# Tuning a minibinder against ribosomal protein eL22

The target is large ribosomal subunit protein eL22.

Target sequence: MVAAPKVKKHTVSKRSKKSDSGKTKKKKKQTLKYNIECKNPVEDGIMNVNDFGTFLNERIKVNGKVGTMAANGVRLEVTKTKLILTSEVPFSKRYLKYLTKKYLKRNSLRDWLRVVASSKDTYELRYFQINQDDEDDSDNES

Starting binder: NEEIEKIIRILKKQIIQTIRLLRRARSNGGSEETIRILREILIFLIRLYKIYKRIRKALRKQQ

Structure prediction before any mutation:
């Protein structure tokens, strides 16, 4: 005999108290800061951080329009090996990931570089982990 | 065609190997000259990779 459980009250509900904890906080974070660390590819000479910064300045949309970053309180600072985006308006970290992947693809770097969330506010460009020993036996074959 | 695909595959493997060598040279304190040479090789291989990918794209449109 299978009871037809109205278990909806068991799945409840006790935990639903958590639903109200995050609702009221979005307004307090007016200044957002995100980082994109590009140290390895930039130092290795396969990526130009200033070119990447130019790409972001041209492609980032704020309120559905590109080229309006400064007017909307979004600033992009380019350092030697990283980019720092500061925003006074809501700005998605995932949007930065999307644009970074697009840049890597455009420059044929996507096959070697991953965009990794290294912290809550930071993406990092890392080379893929690669099996290192699959090549040394091929030296003997020809 | 198959020759272009083979070249792209070889270039991809060479790029991966060069990246691996470069990471090891940096970790083990390899000489600045070795690191410079590996970077130049990496830049060259990626440039070739881009060229062959464009050739492949052009050949696919002819088909």
């Amino acid at each position: 005999m299978v009871a037809a459980p109205k278990v909806k009250k068991h799945t409840v509900s006790k935990r639903s108290k958590k639903s109200d904890s995050g609702k009221t906080k979005k307004k307090k974070k007016q200044t957002l800061k995100y980082n994109i660390e590009c140290k390895n590819p930039v130092e290795d000479g396969i990526m130009n951080v200033n070119d990447f910064g130019t790409f972001l300045n041209e492609r980032i949309k704020v309120n559905g329009k590109v080229g309006t970053m400064a007017a909307n309180g979004v600033r992009l600072e380019v350092t030697k090996t990283k980019l720092i985006l500061t925003s006074e308006v809501p700005f998605s970290k995932r949007y930065l990931k999307y644009l970074t992947k697009k840049y890597l693809k455009r420059n044929s770097l996507r096959d070697w570089l991953r965009v990794v969330a290294s912290s809550k506010d930071t993406y990092e460009l890392r080379y893929f982990q690669i099996n290192q020993d699959d090549e040394d036996d091929s030296d003997n074959e020809s | 065609n198959e020759e272009i695909e083979k070249i792209i595959r070889i270039l991809k493997k060479q790029i991966i190997q060069t990246i691996r060598l470069l990471r090891r040279a940096r970790s083990n304190g390899g000489s600045e000259e070795t690191i410079r040479i590996l970077r130049e090789i990496l830049i060259f291989l990626i440039r070739l990779y881009k060229i062959y990918k464009r050739i492949r794209k052009a050949l696919r449109k002819q088909q």

Every structure and binding outcome here is a computed prediction, and none has been measured in an experiment.

## Round 1: R39K

Does R39K sacrifice binding strength? Yes, predicted strength falls, so the starting design remains the template, our best design so far.

On the binder's second helix, R39 packs against target E43 and D44, hydrogen bonding to the backbone of E43 and forming a salt bridge with D44. The lysine variant has no reliable bound pose. Since lysine keeps the positive charge, arginine's longer reach and branched tip probably matter here.

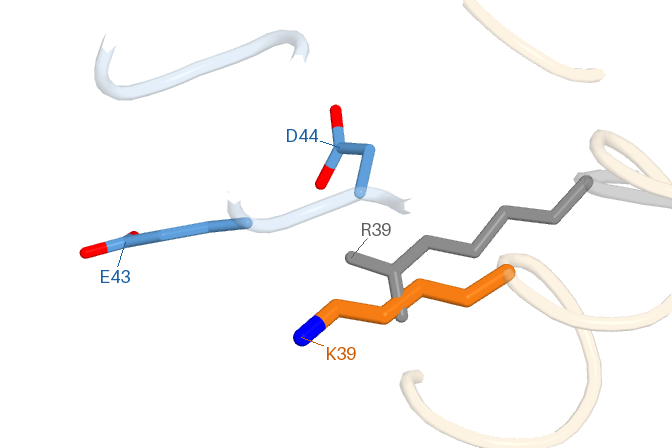
R39K beside target E43 and D44, with the old side chain in gray, the new one in orange and target residues in blue. Throughout, dashed lines are the polar contacts of just the one model drawn; some don't hold up in repeat predictions, and the text doesn't count them.

## Round 2: R26M and Y49F

True or false: R26M with Y49F changes binding very little. False; predicted binding deteriorates sharply, and the template stays.

Binder R26, on the first helix, forms a salt bridge with target D44. Binder Y49, on the second, hydrogen bonds to target D111 and rests against W112. The mutations remove the charge and hydroxyl behind those polar contacts, and the variant cannot be placed with confidence. Either loss could be responsible.

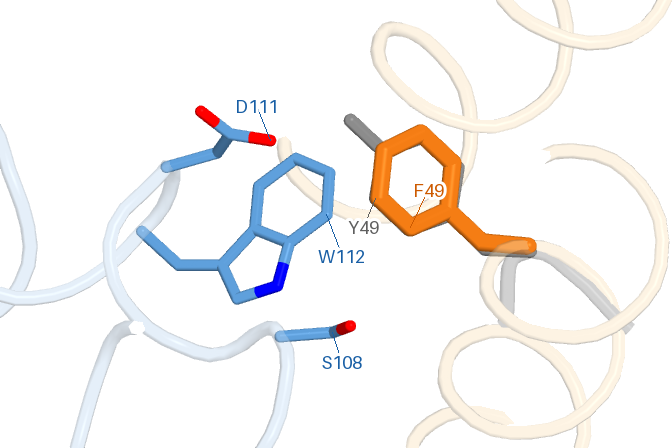
Y49F overlaid on the template's pose, near target S108, D111 and W112.

## Round 3: I15V and L42A

Do I15V and L42A give the target a stronger partner? No, a weaker one is predicted, and neither mutation is kept.

In the template, first-helix I15 lies against target W112, and second-helix L42 against target I46. Both replacements are smaller, so they may cover these hydrophobic residues less well, although the new pose is too uncertain to show it.

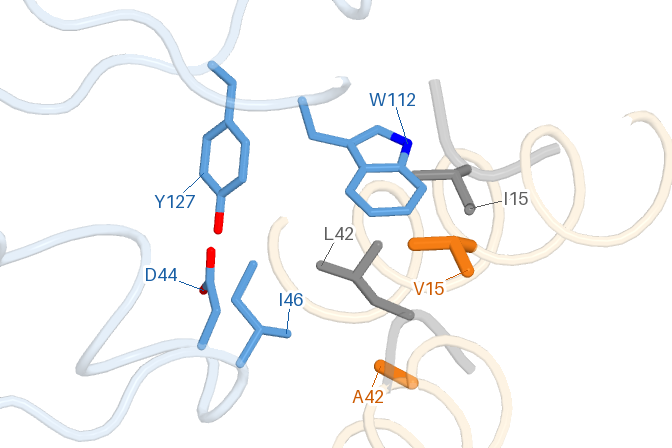
I15V and L42A with target D44, I46, W112 and Y127.

## Round 4: I15M and R39P

Does combining I15M with R39P cost binding strength? Yes, the predicted loss is large, and the pair is dropped.

No convincing complex emerges. Methionine puts a more flexible chain where binder I15 meets target W112. Proline removes the arginine that holds target E43 and D44, and it also tends to disrupt helices. That makes R39P the likelier culprit, though the two effects are not separated.

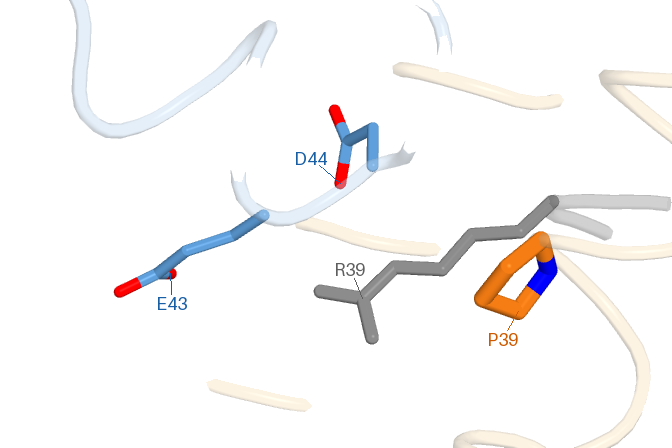
R39P next to target E43 and D44.

## Round 5: I43V and A58V

True or false: I43V with A58V makes little difference to binding. False; predicted binding improves, and this variant becomes the template.

Both positions are on the binder's second helix. V43 sits against target G45 just as isoleucine does, while position 58 has no lasting target contact before or after. A smaller side chain might fit more comfortably against the glycine, but the contacts do not explain the gain.

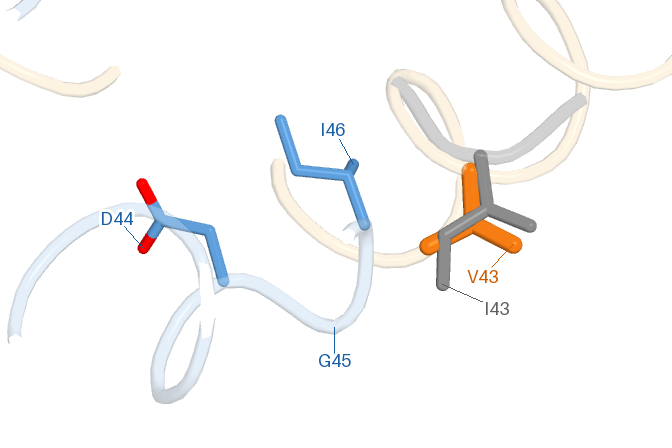
I43V beside target D44, G45 and I46.

## Round 6: L22A and R23V

Do L22A and R23V make a stronger partner than the new template? No, the computed result is a much weaker one, so the template stands.

These neighbors on the binder's first helix touch different target residues: L22 meets D44, and R23 meets Y127. With both shortened, the binder has no dependable pose. Lost packing at either site is a plausible cause.

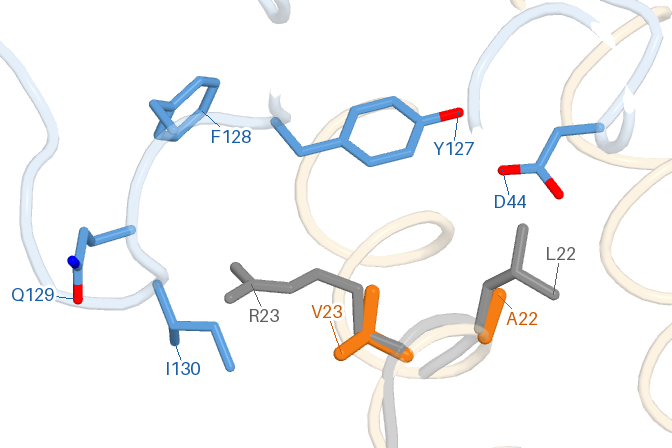
L22A and R23V overlaid on the template's pose, with target D44, Y127 and I130 among the residues drawn.

## Round 7: L22H

Does L22H sacrifice binding strength? Yes, predicted strength drops steeply, and leucine stays.

Binder L22 packs against target D44, and replacing it alone is enough to leave the binding pose uncertain. A polar ring might seem a good neighbor for aspartate, but the result suggests that leucine's particular shape and nonpolar surface suit this spot better.

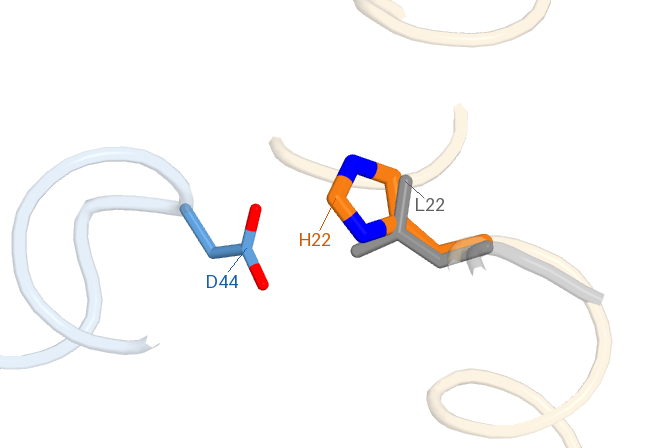
L22H overlaid on the template's pose beside target D44.

## Round 8: R23V and R26K

True or false: R23V with R26K leaves binding much as it is. False; modelled binding improves, and both mutations join the template.

Binder V23 only grazes target Y127, where arginine packs against it. Binder K26 keeps the salt bridge to target D44 and adds a hydrogen bond to N40. That bond may help, though neither mutation is tested alone. Since R23V is tolerated here, L22A becomes the stronger suspect in round 6.

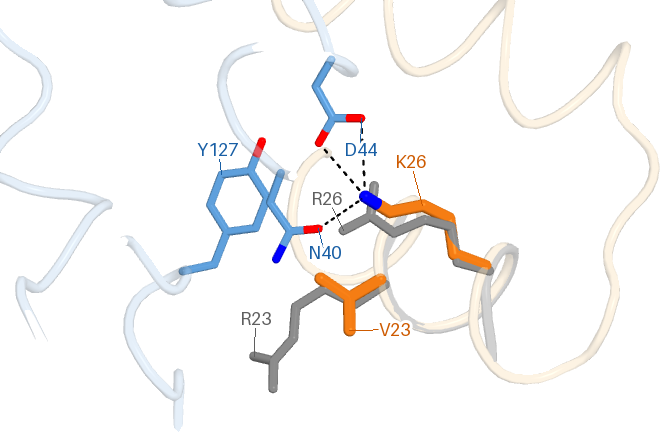
R23V and R26K near target N40, D44 and Y127, with the old binder overlaid on the new pose.

## Round 9: I19V and L22I

Does the target get a stronger partner from I19V and L22I? No, a far weaker one is predicted, and both are discarded.

On the binder's first helix, I19 spans target W112 and Y127, while L22 meets target D44. Valine trims one carbon and isoleucine moves a branch, yet the variant has no trustworthy pose. Hydrophobicity alone seems insufficient at one or both positions, where shape probably counts too.

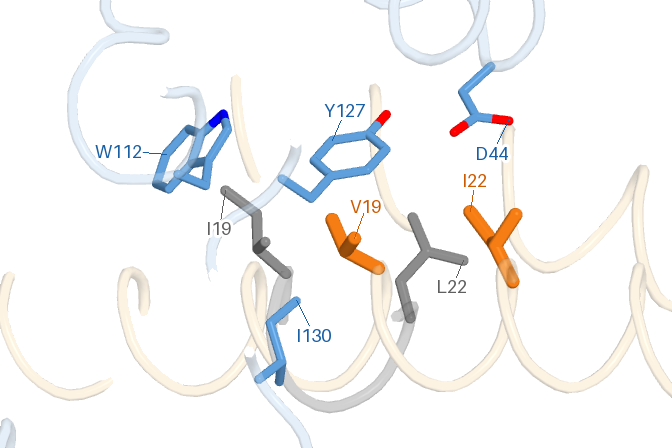
I19V and L22I with target D44, W112, Y127 and I130.

## Round 10: I46Y

Does I46Y give up binding strength? Yes, predicted binding weakens, so the template keeps isoleucine.

On the binder's second helix, I46 touches a hydrophobic cluster made of the target's own I46, L109 and W112. Tyrosine keeps those contacts and adds a hydrogen bond to the backbone of target N107. Elsewhere, binder K12 gains packing against target D111, while binder K50 loses it against target S108. The larger, more polar ring may fit the cluster poorly enough to outweigh its extra bond.

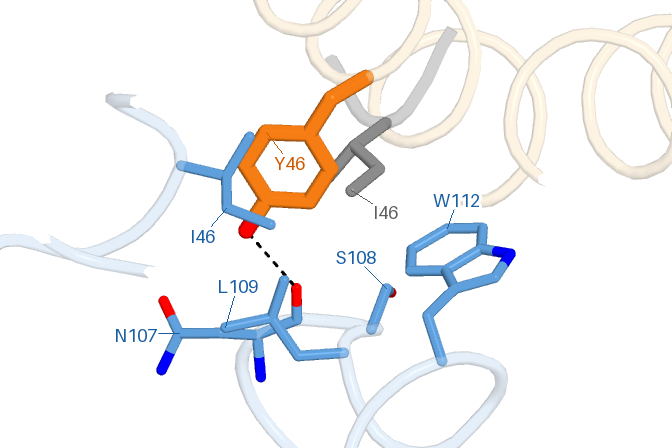
Binder I46Y among target I46, N107, S108, L109 and W112.

## Round 11: L22A and K26A

True or false: L22A with K26A hardly affects binding. False; computed binding is far worse, and the template is unchanged.

Both binder residues engage target D44, L22 through packing and K26 through a salt bridge, and K26 also bonds to target N40. Alanine offers neither the bulk nor the charge. Stripping both from the same patch probably explains why no reliable pose appears.

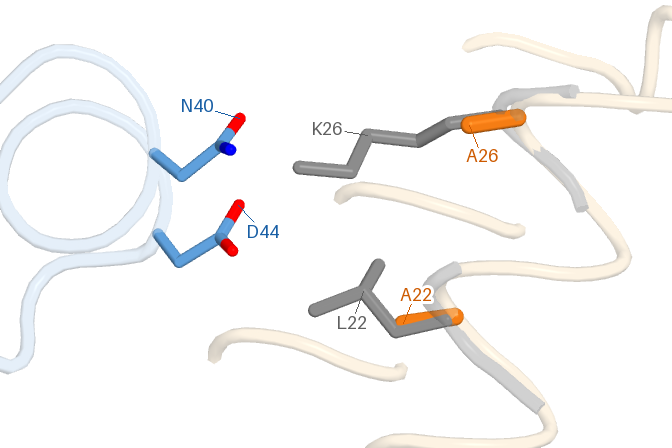
L22A and K26A overlaid on the template's pose near target N40 and D44.

## Round 12: K6R and K53L

Do K6R and K53L give the target a stronger partner? No, a roughly equivalent one is predicted, so the template keeps both lysines.

Position 6, on the binder's first helix, has no steady target contact with either side chain. Position 53, on the second, only brushes target S108 before and after. Binder K12 gains a salt bridge to target D111 without an evident overall benefit. Both mutated positions are peripheral, which may explain their tolerance.

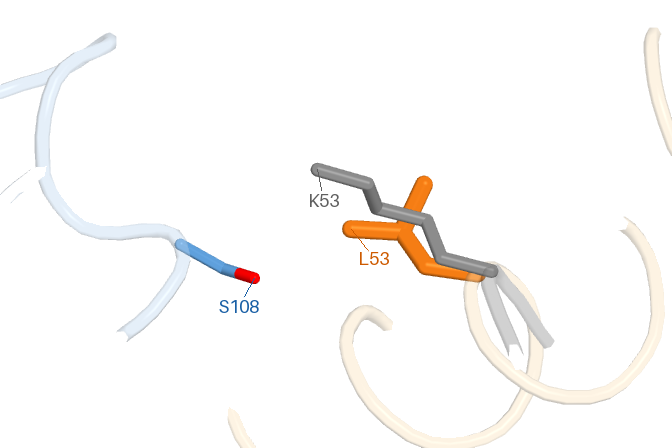
K53L beside target S108.

## Round 13: R20H and L22H

Is binding strength sacrificed with R20H and L22H? Yes, the predicted loss is severe, and neither is carried forward.

In the template's first helix, R20 leans on target I130 and L22 on target D44. The double histidine variant cannot be positioned confidently. L22H alone causes a large drop in round 7, so this result says little about position 20.

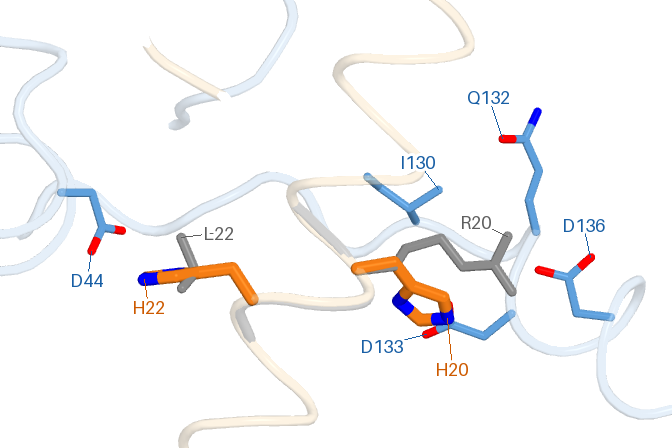
R20H and L22H overlaid on the template's pose, with target residues including D44 and I130.

## Round 14: I46L and Y49I

True or false: I46L with Y49I changes binding very little. False; predicted binding deteriorates greatly, and the template holds.

Binder L46 still touches target I46 and W112 but loses L109. Binder I49 cannot make tyrosine's hydrogen bond to target D111 and only skims W112. A new salt bridge from binder K53 to target D111 apparently fails to make up for these losses, though the blame cannot be divided between the mutations.

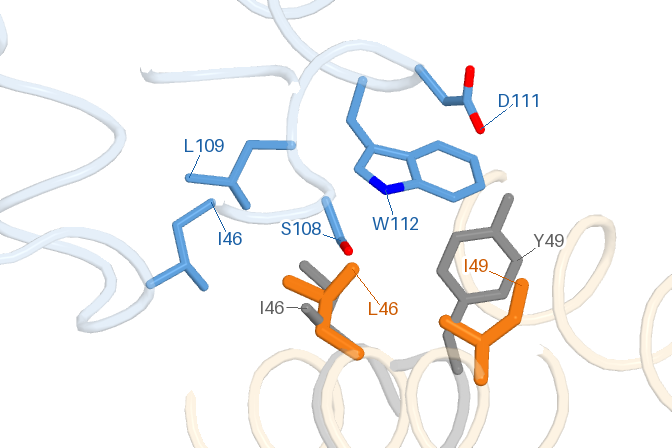
Binder I46L and Y49I with target I46, L109, D111 and W112.

## Round 15: L22D and K50N

Could L22D and K50N make a stronger partner? No, the modelled partner is much weaker, and the pair is set aside.

L22D puts a negative charge where the binder meets target D44, which probably causes repulsion. K50N shortens a second-helix side chain that lies against target N107 and S108. Either could hurt, and there is no dependable new pose to inspect.

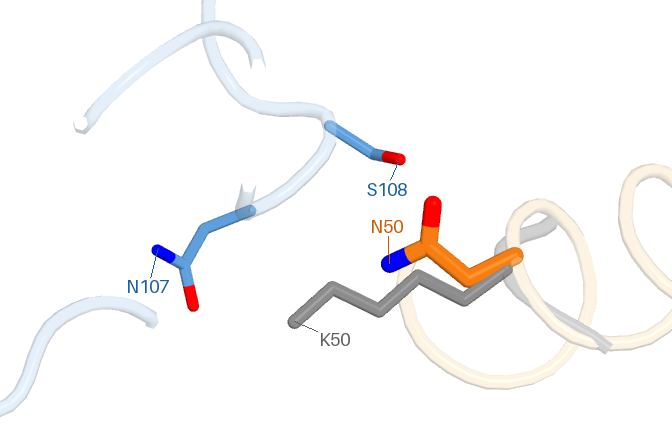
K50N overlaid on the template's pose near target N107 and S108.

## Round 16: I16T

Does I16T sacrifice binding strength? No, predicted strength improves, and T16 enters the template.

On the binder's first helix, I16 makes only glancing contact with target W112, I130 and Q132. Threonine, smaller and carrying a hydroxyl, forms a hydrogen bond with W112. Binder K12 also gains packing and a salt bridge with target D111, and binder V23 settles against target Y127. Trading loosely used bulk for a specific bond may help the helix seat better.

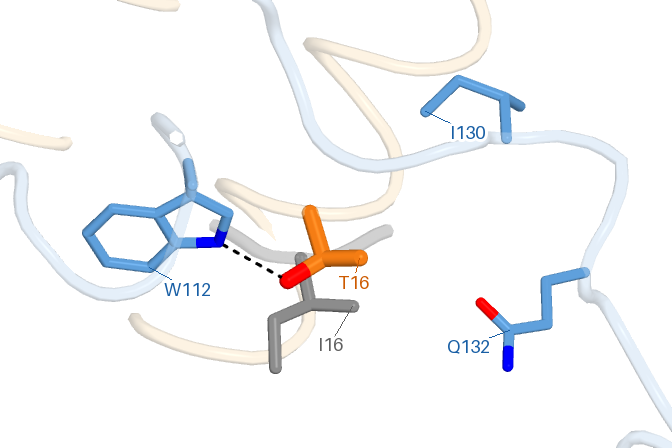
I16T with target W112, I130 and Q132.

## Round 17: K12R and L22F

True or false: K12R with L22F has little effect on binding. False; computed binding falls sharply, and both are rejected.

On the binder's first helix, R12 retains lysine's salt bridge to target D111 and contact with W112, but no longer packs against D111. Binder F22 reaches target Y127 as well as D44. The pose shifts, and binder R39 loses its hydrogen bond to the backbone of target E43. The bulky ring may push the binder out of position, although K12R could contribute.

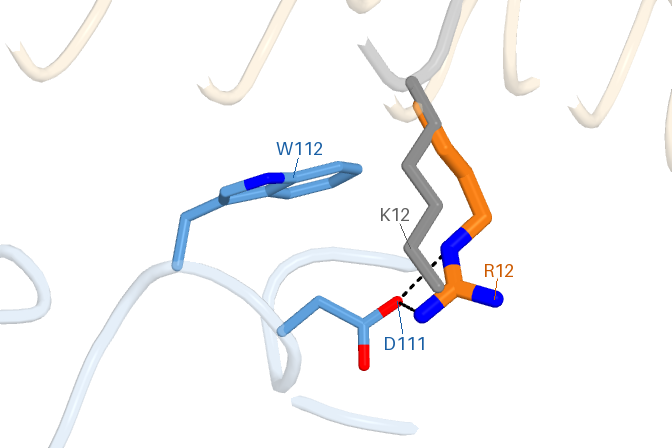
K12R beside target D111 and W112.

## Round 18: I46P and Y49Q

Do I46P and Y49Q offer the target a stronger partner? No, a far weaker one is predicted, and the template stays.

In the template, binder I46 meets target L109, while binder Y49 lies against target S108 and W112 and bonds to D111. Neither replacement holds a steady contact. The binder shifts, and its K50 loses target N107 and S108. Proline may distort the second helix, and glutamine lacks tyrosine's broad packing surface.

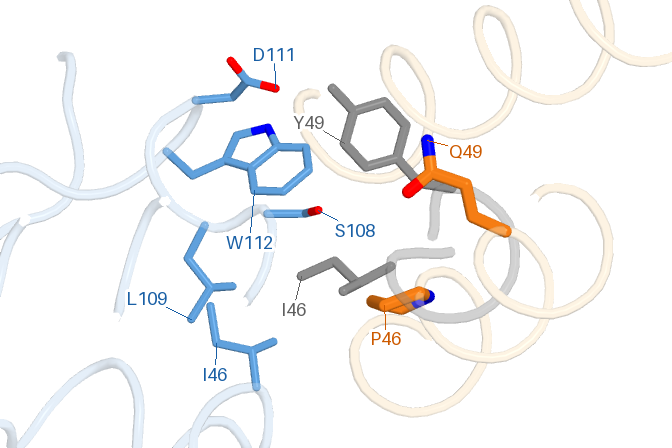
Binder I46P and Y49Q with target I46, S108, L109, D111 and W112.

## The final design

The best design is the one from round 16, carrying I16T, R23V, R26K, I43V and A58V. It is predicted to bind far better than the starting design, and its interface is modelled with confidence.

Final sequence: NEEIEKIIRILKKQITQTIRLLVRAKSNGGSEETIRILREILVFLIRLYKIYKRIRKVLRKQQ

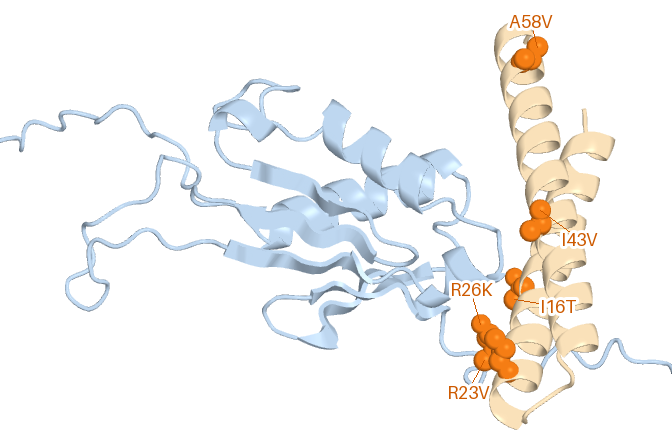
The final complex, with the target in pale blue, the binder in pale orange and the mutated side chains as orange spheres.

## What eL22 wants from a binder

The predictions favor closely fitted aliphatic side chains on both helices. Binder I15 and I19 cover target W112, with I19 also reaching Y127, while binder L42 meets target I46 and binder I46 meets target L109. Leucine at binder position 22, against target D44, looks especially important: every variant that replaces it is predicted to be far worse, although only histidine is tested alone.

Around that core, the models favor positive charges facing the target's acids: binder K26 and R39 at D44, and binder K12 at D111. Position 39 prefers arginine to lysine. Hydroxyl groups also appear useful, with binder T16 bonding to target W112 and binder Y49 to target D111, while binder K50 lies along target N107 and S108. T16 is the only gain traced to a single mutation, since V23 arrives with K26 and V43 with V58.

The predictions argue against shrinking the core residues, placing rings at binder positions 22 or 46, removing the charges facing target D44, replacing binder Y49 or putting proline in the second helix. Much of that evidence comes from paired mutations. Across these models, an added contact seems to help only when the surrounding fit is preserved.